Researcher: The target is the Staphylococcus transcriptional regulator SarA/SarZ/Rot-like helix-turn-helix domain-containing protein.

Target sequence: MLTYQQRTTLGGVAMSEAINQLITTECQLSQIKHWLKATHQMNMEEFIILYKIHSVEKMSGKELRDTLHYEMKWNTSKIDVLIRKLYKKGLIAKQRSETDERQVFYLLDEGTA

Starting nanobody, numbered sequentially: QGQLVESGGGLVQPGGSLRLSCADAGDDFSIRLMAWYRQAPGKERELVARILAVGLTKYADFVKGRFTISRDNAKSTLYLQMNSLKPEDTAMYYCARVEPRETGKRYYYWGQGTRVTVSA

Predicted starting complex, target first:
Amino acid sequence: MLTYQQRTTLGGVAMSEAINQLITTECQLSQIKHWLKATHQMNMEEFIILYKIHSVEKMSGKELRDTLHYEMKWNTSKIDVLIRKLYKKGLIAKQRSETDERQVFYLLDEGTA
Amino acid sequence: QGQLVESGGGLVQPGGSLRLSCADAGDDFSIRLMAWYRQAPGKERELVARILAVGLTKYADFVKGRFTISRDNAKSTLYLQMNSLKPEDTAMYYCARVEPRETGKRYYYWGQGTRVTVSA
């Protein structure tokens, strides 16, 4: 077991390296966000939602909101705004549940209308 | 609104390869979801593959690693590399662009299609 002083010393070096890594990551994320917006007219939050839906065939609105609230600490109103933006862009579709009409599913690959 | 023009179809033996292209004359290719669909005689049009503007792809189960969808945003061109072709891949192949919703329904803009025939 490391002593308090040893953990503090190791933590100090690791903390400095961790801070440098966080700044580097933030710079890289800033470039990616710029590229997404400039090239695809998309913000990072929209991309995250698209990726979540892309990873499965379809996802309920409840599951999407619960997952993003847990993982990202986003509130429901933010998630709903982002979903509406993606829906309006045509990038996602929605399907009302046949067994519970209050339940909406989101998907990318609906059939031809 | 830009027209979609498919090319690269043809007759090929089983196990052969073809590369389909779809030129998009529109000015918004780089922000659109693009897809390949196919329709065999007497069957409904079905999704083959789609690709998001950011490059994320999805394939129908029947593709099983044989096809690769890609896009070149600088050339406004969508591609489908088709390998290990089988007779059941015989169909008309359509390029599709998903349009923004103005009326609530998803709108697909379709190309004319290019024919792929796989037969010995």
């Amino acid at each position: 077991m490391l002593t308090y002083q040893q953990r503090t010393t190791l933590g100090g070096v690791a903390m400095s390296e961790a801070i440098n890594q966080l700044i580097t990551t933030e710079c890289q994320l800033s470039q990616i966000k710029h590229w997404l917006k400039a090239t695809h007219q998309m913000n990072m939050e929209e991309f995250i939602i698209l990726y979540k839906i892309h990873s499965v065939e379809k996802m309920s609105g409840k599951e999407l909101r619960d997952t993003l609230h847990y993982e990202m600490k986003w509130n429901t109103s933010k998630i709903d705004v982002l979903i509406r933006k993606l829906y309006k862009k045509g990038l996602i579709a929605k399907q009302r549940s046949e067994t519970d009409e209050r339940q909406v599913f989101y998907l990318l690959d609906e059939g031809t209308a | 609104q830009g027209q979609l023009v498919e090319s690269g179809g043809g007759l090929v033996q089983p196990g052969g390869s073809l590369r389909l292209s779809c030129a998009d004359a529109g000015d918004d290719f780089s922000i659109r979801l693009m897809a390949w669909y196919r329709q065999a005689p007497g069957k409904e049009r079905e999704l083959v593959a789609r690709i998001l503007a950011v490059g994320l792809t999805k394939y129908a189960d029947f593709v099983k690693g044989r096809f690769t969808i890609s896009r070149d945003n600088a050339k406004s061109t969508l591609y489908l590399q088709m390998n290990s072709l089988k007779p059941e891949d015989t169909a008309m192949y359509y390029c599709a662009r998903v349009e923004p919703r103005e009326t609530g329904k998803r709108y697909y803009y379709w190309g004319q299609g290019t024919r792929v025939t796989v037969s010995a």

Modeller: All structures and outcomes here are computed predictions, plausible but unverified by measurement.

Researcher: The first trial changes the binder's alanine 53 to proline, in CDR2. What happens?

Modeller: It is predicted to boost binding greatly. Alanine meets only the target's His40, while proline also reaches Leu91, so the ring may fill this patch better. Binder Arg50 loses its hydrogen bond to target His54. This variant becomes the template, the best design so far and the basis for comparison.

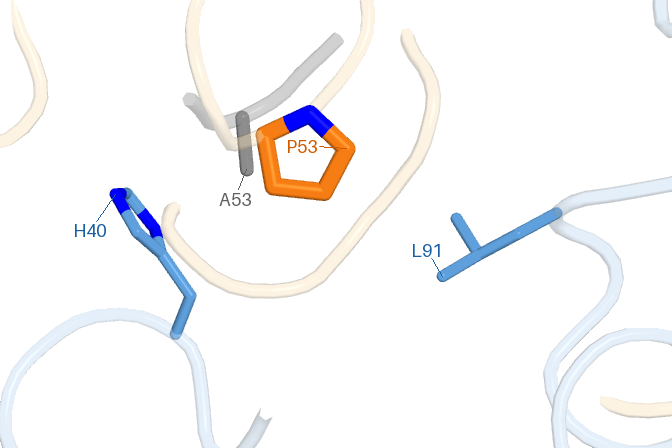
Alanine 53 to proline, with the old side chain gray, the new one orange, and target His40 and Leu91 blue. These views use one predicted model apiece and draw its polar contacts as dashes; the text goes by what most predictions agree on, which may be fewer bonds.

Researcher: And isoleucine 31 to asparagine, in CDR1?

Modeller: That is computed to be unfavorable, so isoleucine stays. Both residues lie against target His40 and Gln41, and the binder even gains hydrogen bonds elsewhere. The contacts don't explain the decline.

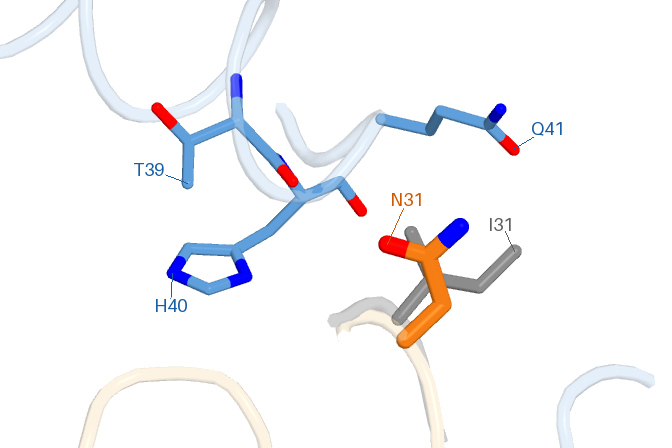
Isoleucine 31 to asparagine, beside target Thr39, His40 and Gln41.

Researcher: What about leucine 56 to isoleucine in CDR2, with glycine 104 to proline in CDR3?

Modeller: The pair is predicted to diminish binding and is dropped. Residue 56 still meets target Tyr51 and His54, but proline loses glycine's backbone hydrogen bond to target Tyr87. Binder Arg106 also loses its bonds to the target backbone at Gly90 and Leu108. Proline's rigidity may distort the loop, though neither mutation is tested alone.

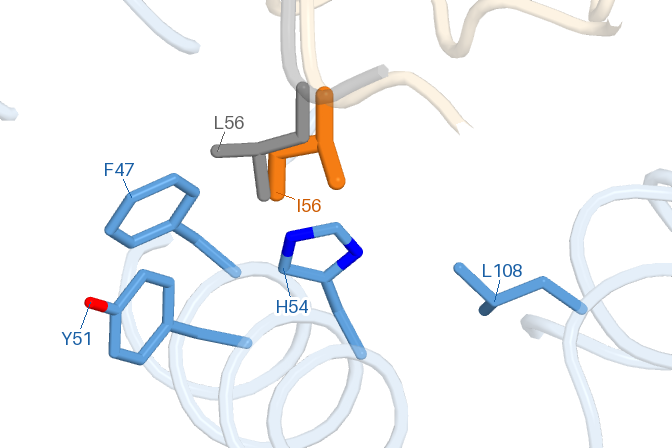
Leucine 56 to isoleucine, among target Phe47, Tyr51, His54 and Leu108.

Researcher: How about leucine 33 to isoleucine in CDR1, plus valine 98 to isoleucine in CDR3?

Modeller: Together they are computed to be favorable, and both enter the template. Residue 33 keeps its contact with target Leu91, while residue 98 now only grazes target Gly90. Binder Arg50 regains its bond to target His54 and binder Arg106 bonds to Leu91's backbone, but binder Arg101 releases target Tyr87 and Lys88. The benefit may come from this rearrangement, and cannot be assigned to either mutation.

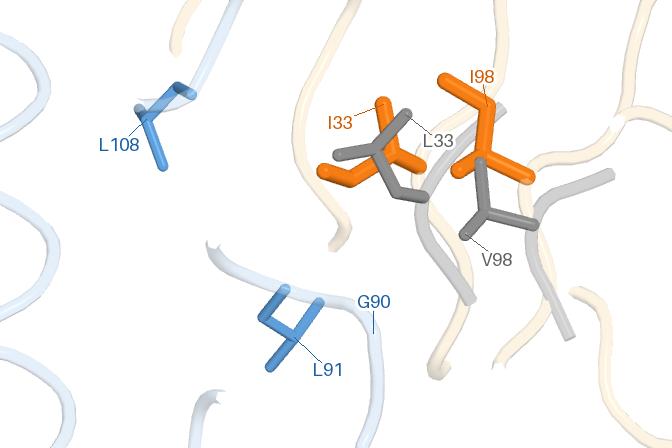
Leucine 33 to isoleucine and valine 98 to isoleucine, near target Gly90, Leu91 and Leu108.

Researcher: What does valine 54 to glycine do in CDR2?

Modeller: It is predicted to diminish binding sharply. Valine nestles among target His40, Met42 and Phe47, whereas the glycine variant cannot be placed reliably on the target. Removing the side chain probably removes a hydrophobic anchor.

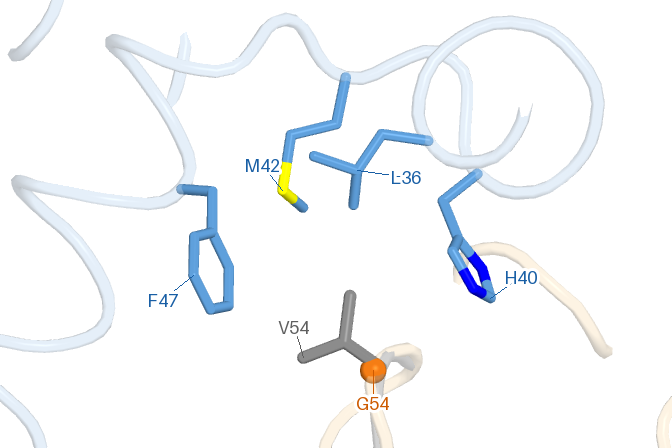
Valine 54 to glycine, overlaid on the template's pose, with target Leu36, His40, Met42 and Phe47.

Researcher: And isoleucine 31 to histidine?

Modeller: The computed effect is about neutral, and the template keeps isoleucine. Where isoleucine rests against target His40 and Gln41, histidine only brushes Thr39, Gln41 and Leu91. Binder Ser30 loses its hydrogen bonds to target Thr39 and His40, but CDR3 gains contacts with target Tyr87 and Gly90, which may compensate.

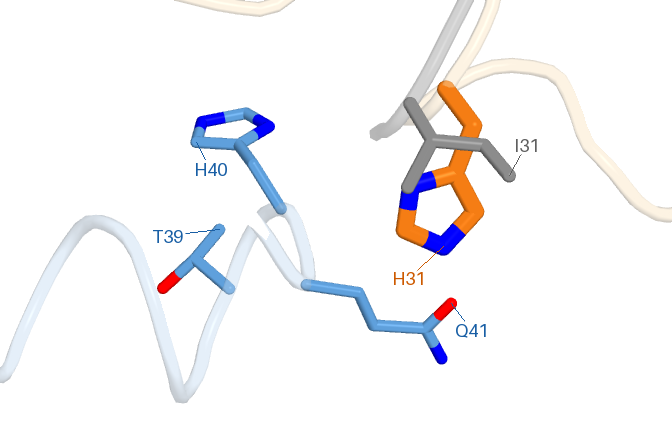
Isoleucine 31 to histidine, beside target Thr39, His40 and Gln41.

Researcher: What happens with arginine 106 to leucine, in CDR3?

Modeller: That mutation is computed to be strongly unfavorable. Arginine hydrogen-bonds to the target backbone at Gly90, Leu91 and Leu108 and forms a salt bridge with Glu110. Leucine lies against target Ala93 and Leu108 through Glu110, but its side chain has neither charge nor hydrogen-bond donors, which likely explains the cost. CDR1 also loses contacts with target Thr39 and His40.

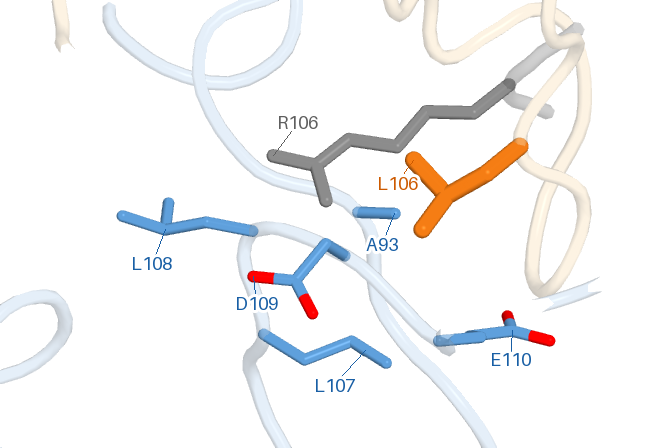
Arginine 106 to leucine, with the old binder overlaid on the new pose, near target Ala93 and Leu107 through Glu110.

Researcher: And glutamate 99 to asparagine, also in CDR3?

Modeller: This is predicted to boost binding, and it joins the template. Neither residue touches the target steadily. Binder Arg106 gains contact with target Gly90, while binder Tyr108 loses contact with target Ala113. Removing a negative charge might help indirectly, but the contacts offer no clear reason.

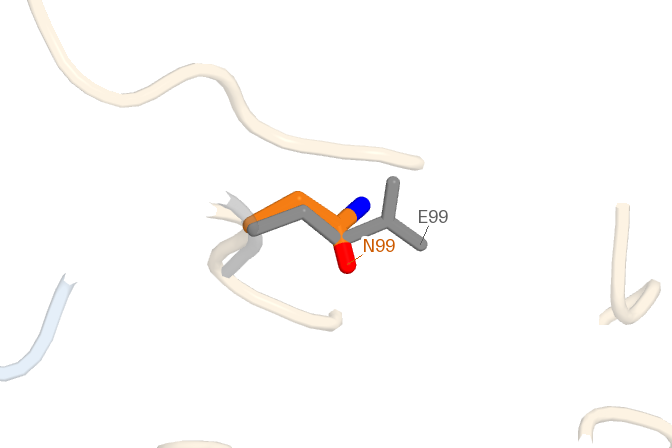
Glutamate 99 to asparagine, with no target residue close enough to draw.

Researcher: How does glycine 104 to aspartate fare?

Modeller: It is computed to be unfavorable. The backbone hydrogen bond to target Tyr87 survives, and aspartate adds a side-chain bond to it. Since the contacts show no loss, the loop may need glycine's backbone freedom.

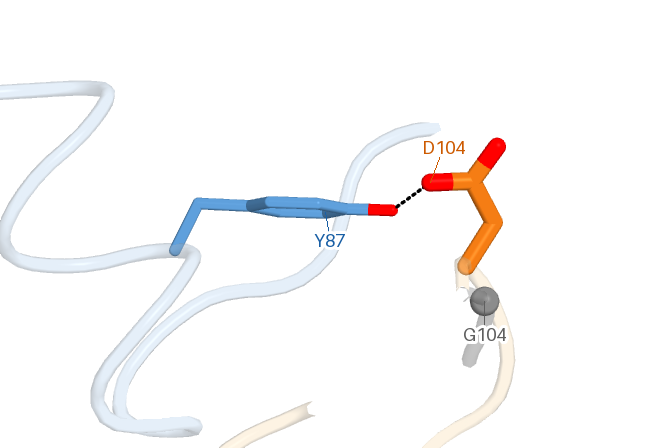
Glycine 104 to aspartate, beside target Tyr87.

Researcher: What about leucine 56 to tryptophan with threonine 57 to leucine, both in CDR2?

Modeller: Combining them is predicted to diminish binding. Tryptophan keeps target Tyr51 and His54 and adds Phe47 and Leu50, while residue 57 only skims His54 either way. Binder Arg50 loses its hydrogen bond to that histidine. The added bulk may disturb its neighbors, though either mutation could be responsible.

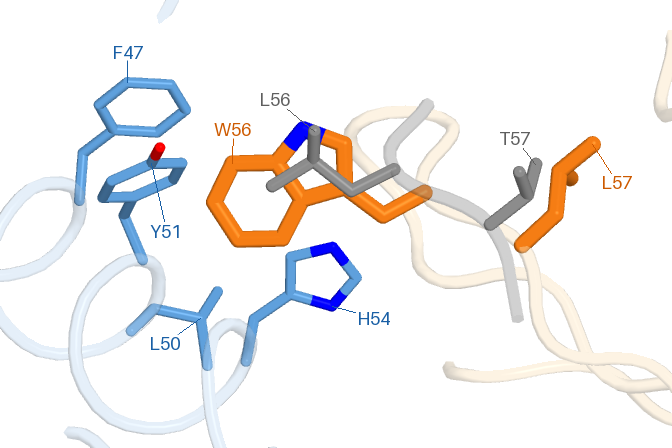
Leucine 56 to tryptophan and threonine 57 to leucine, with target Phe47, Leu50, Tyr51 and His54.

Researcher: And valine 54 to lysine?

Modeller: Lysine is computed to be highly unfavorable. Valine's fit against target His40, Met42 and Phe47 gives way to a complex with no dependable arrangement. A long, charged side chain probably suits this largely nonpolar patch poorly.

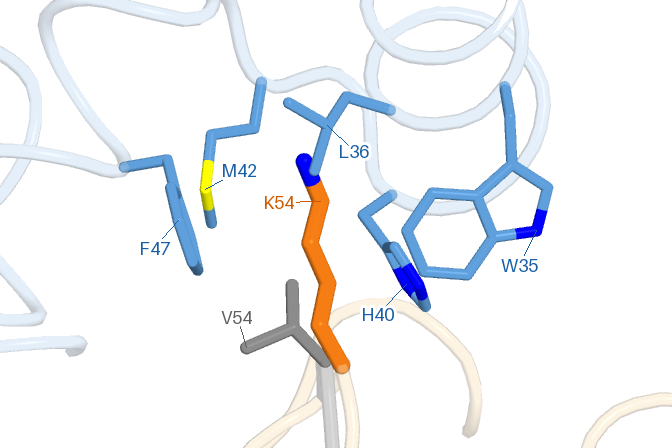
Valine 54 to lysine, overlaid on the template's pose, with target Trp35, Leu36, His40, Met42 and Phe47.

Researcher: What about arginine 32 to leucine in CDR1, together with arginine 106 to lysine?

Modeller: They are predicted to diminish binding severely. In the template, Arg32 bonds to the backbone of target Lys89, and Arg106 engages target Gly90, Leu108 and Glu110. The variant has no trustworthy placement. Leucine cannot donate a side-chain hydrogen bond, and lysine keeps the charge without arginine's broad array of donors, so either could contribute.

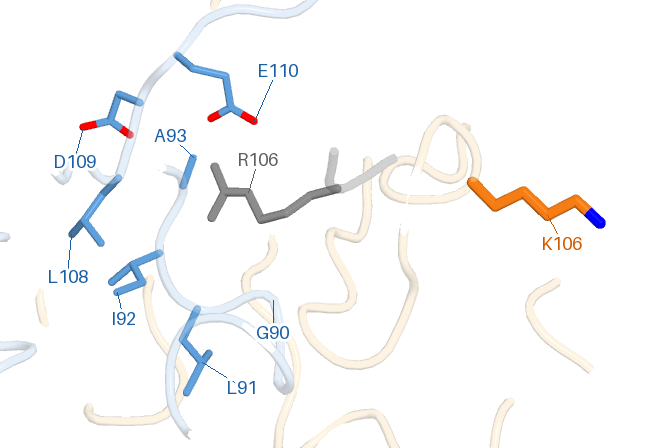
Arginine 106 to lysine, overlaid on the template's pose, near target Gly90 through Ala93 and Leu108 through Glu110.

Researcher: And glycine 104 to asparagine?

Modeller: The mutation is computed to be unfavorable. The backbone bond to target Tyr87 remains, while binder Val54 loses contact with target Met42. Asparagine is neutral, so aspartate's charge is unlikely to be the whole problem at 104; having a side chain at all may be the cost.

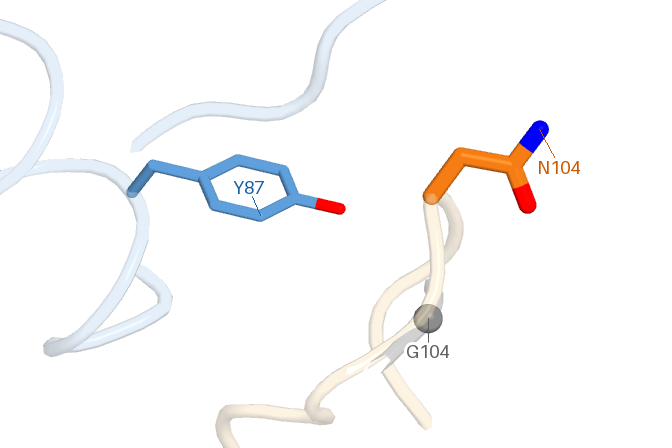
Glycine 104 to asparagine beside target Tyr87, with the old binder overlaid on the new pose.

Researcher: What does arginine 32 to tryptophan do?

Modeller: On its own, it is predicted to diminish binding greatly. Arginine bonds to the backbone of target Lys89, whereas with tryptophan the binder's position becomes uncertain. This suggests the site needs a slender, flexible hydrogen-bond donor.

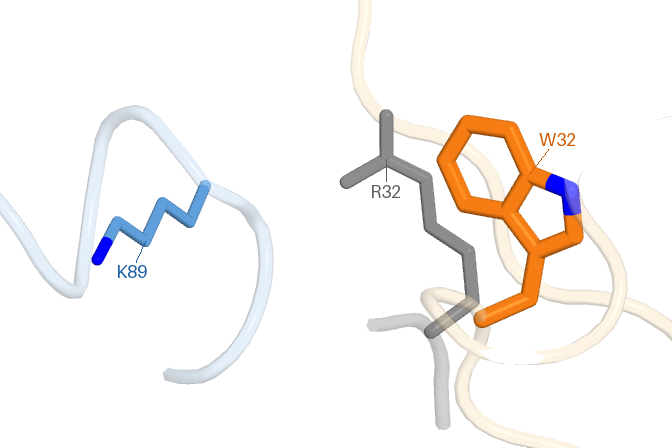
Arginine 32 to tryptophan, beside target Lys89.

Researcher: How about proline 53 to asparagine?

Modeller: Predicted binding is essentially unchanged, and proline stays. Its packing against target His40 and Leu91 is exchanged for a backbone hydrogen bond to His40. Binder Arg50 gains contact with target Asp109, and binder Lys58 gains a salt bridge with target Glu57. These gains may offset losing the ring.

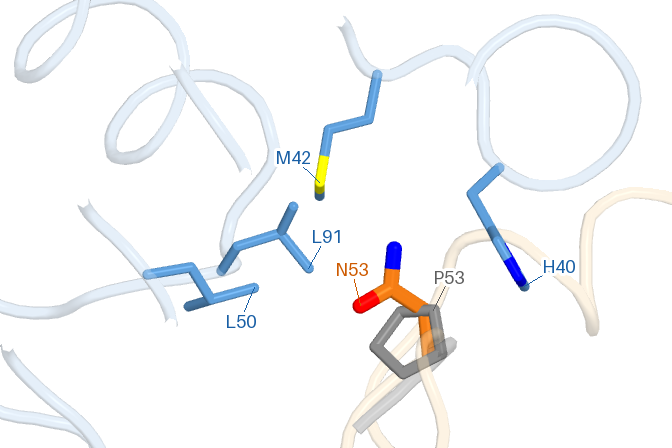
Proline 53 to asparagine, among target His40, Met42, Leu50 and Leu91.

Researcher: And valine 54 to leucine with lysine 58 to arginine, in CDR2?

Modeller: This pair is computed to be unfavorable. Leucine keeps target His40 and Phe47 and reaches Trp35 and Leu36, but loses Met42. Arginine preserves the salt bridge to target Asp109 without lysine's close packing. Both keep their chemistry, so shape may matter, though the trial doesn't separate them.

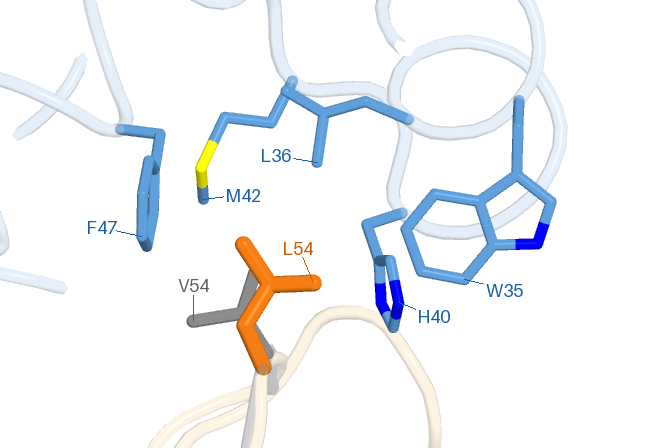
Valine 54 to leucine, among target Trp35, Leu36, His40, Met42 and Phe47.

Researcher: What about aspartate 28 to threonine in CDR1, with glycine 104 to aspartate?

Modeller: The combination is predicted to diminish binding steeply. Residue 28 has no lasting target contact either way, and residue 104 keeps its backbone bond to target Tyr87. Binder Arg101 gains contacts with that tyrosine, while binder Arg106 stops resting against target Gly90. Asp104 is already unfavorable alone, but the contacts don't explain the larger drop.

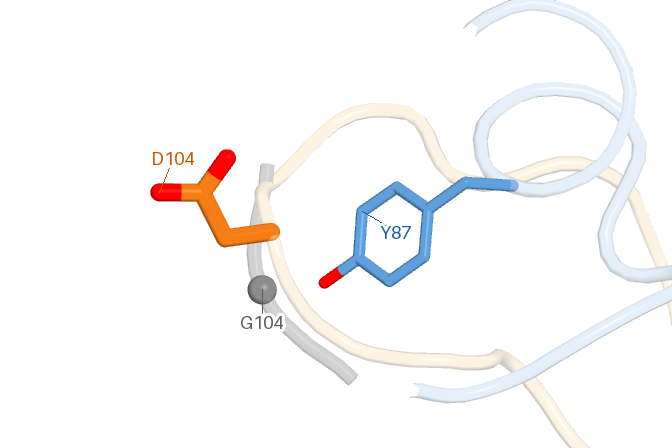
Glycine 104 to aspartate in the paired variant, beside target Tyr87.

Researcher: Which design is best overall?

Modeller: The template carrying alanine 53 to proline, leucine 33 to isoleucine, valine 98 to isoleucine and glutamate 99 to asparagine. Together these are predicted to boost binding greatly over the start, with moderate confidence in the interface.

Final sequence: QGQLVESGGGLVQPGGSLRLSCADAGDDFSIRIMAWYRQAPGKERELVARILPVGLTKYADFVKGRFTISRDNAKSTLYLQMNSLKPEDTAMYYCARINPRETGKRYYYWGQGTRVTVSA

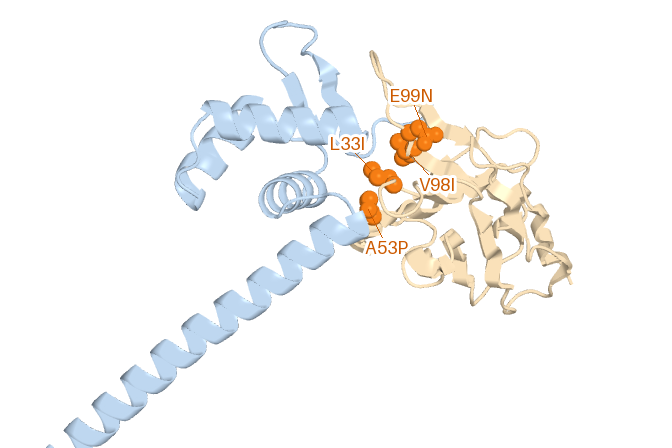
The final complex, with the target pale blue, the binder pale orange, and side chains that differ from the start as orange spheres.

Researcher: What does this target want from a binder?

Modeller: The predictions favor a compact, nonpolar CDR2 surface: Val54 against target His40, Met42 and Phe47, and Leu56 against target Tyr51 and His54. At binder position 53, proline beats alanine, and asparagine does about as well as proline. Nearby, binder Arg50 and Lys58 supply positive charge for target Asp109.

They also favor arginines that reach the target's backbone: binder Arg32 at target Lys89, and binder Arg106 at target Gly90 and Leu108, with a salt bridge to Glu110. Elsewhere in the binder, they prefer glycine at 104, isoleucine or histidine at 31, the isoleucine pair at 33 and 98, and asparagine over glutamate at 99.

They argue most strongly against removing or charging the side chain at 54 and against hydrophobic replacements for Arg32 or Arg106. Extra contacts alone are a poor guide, since several variants gain them and still lose predicted binding.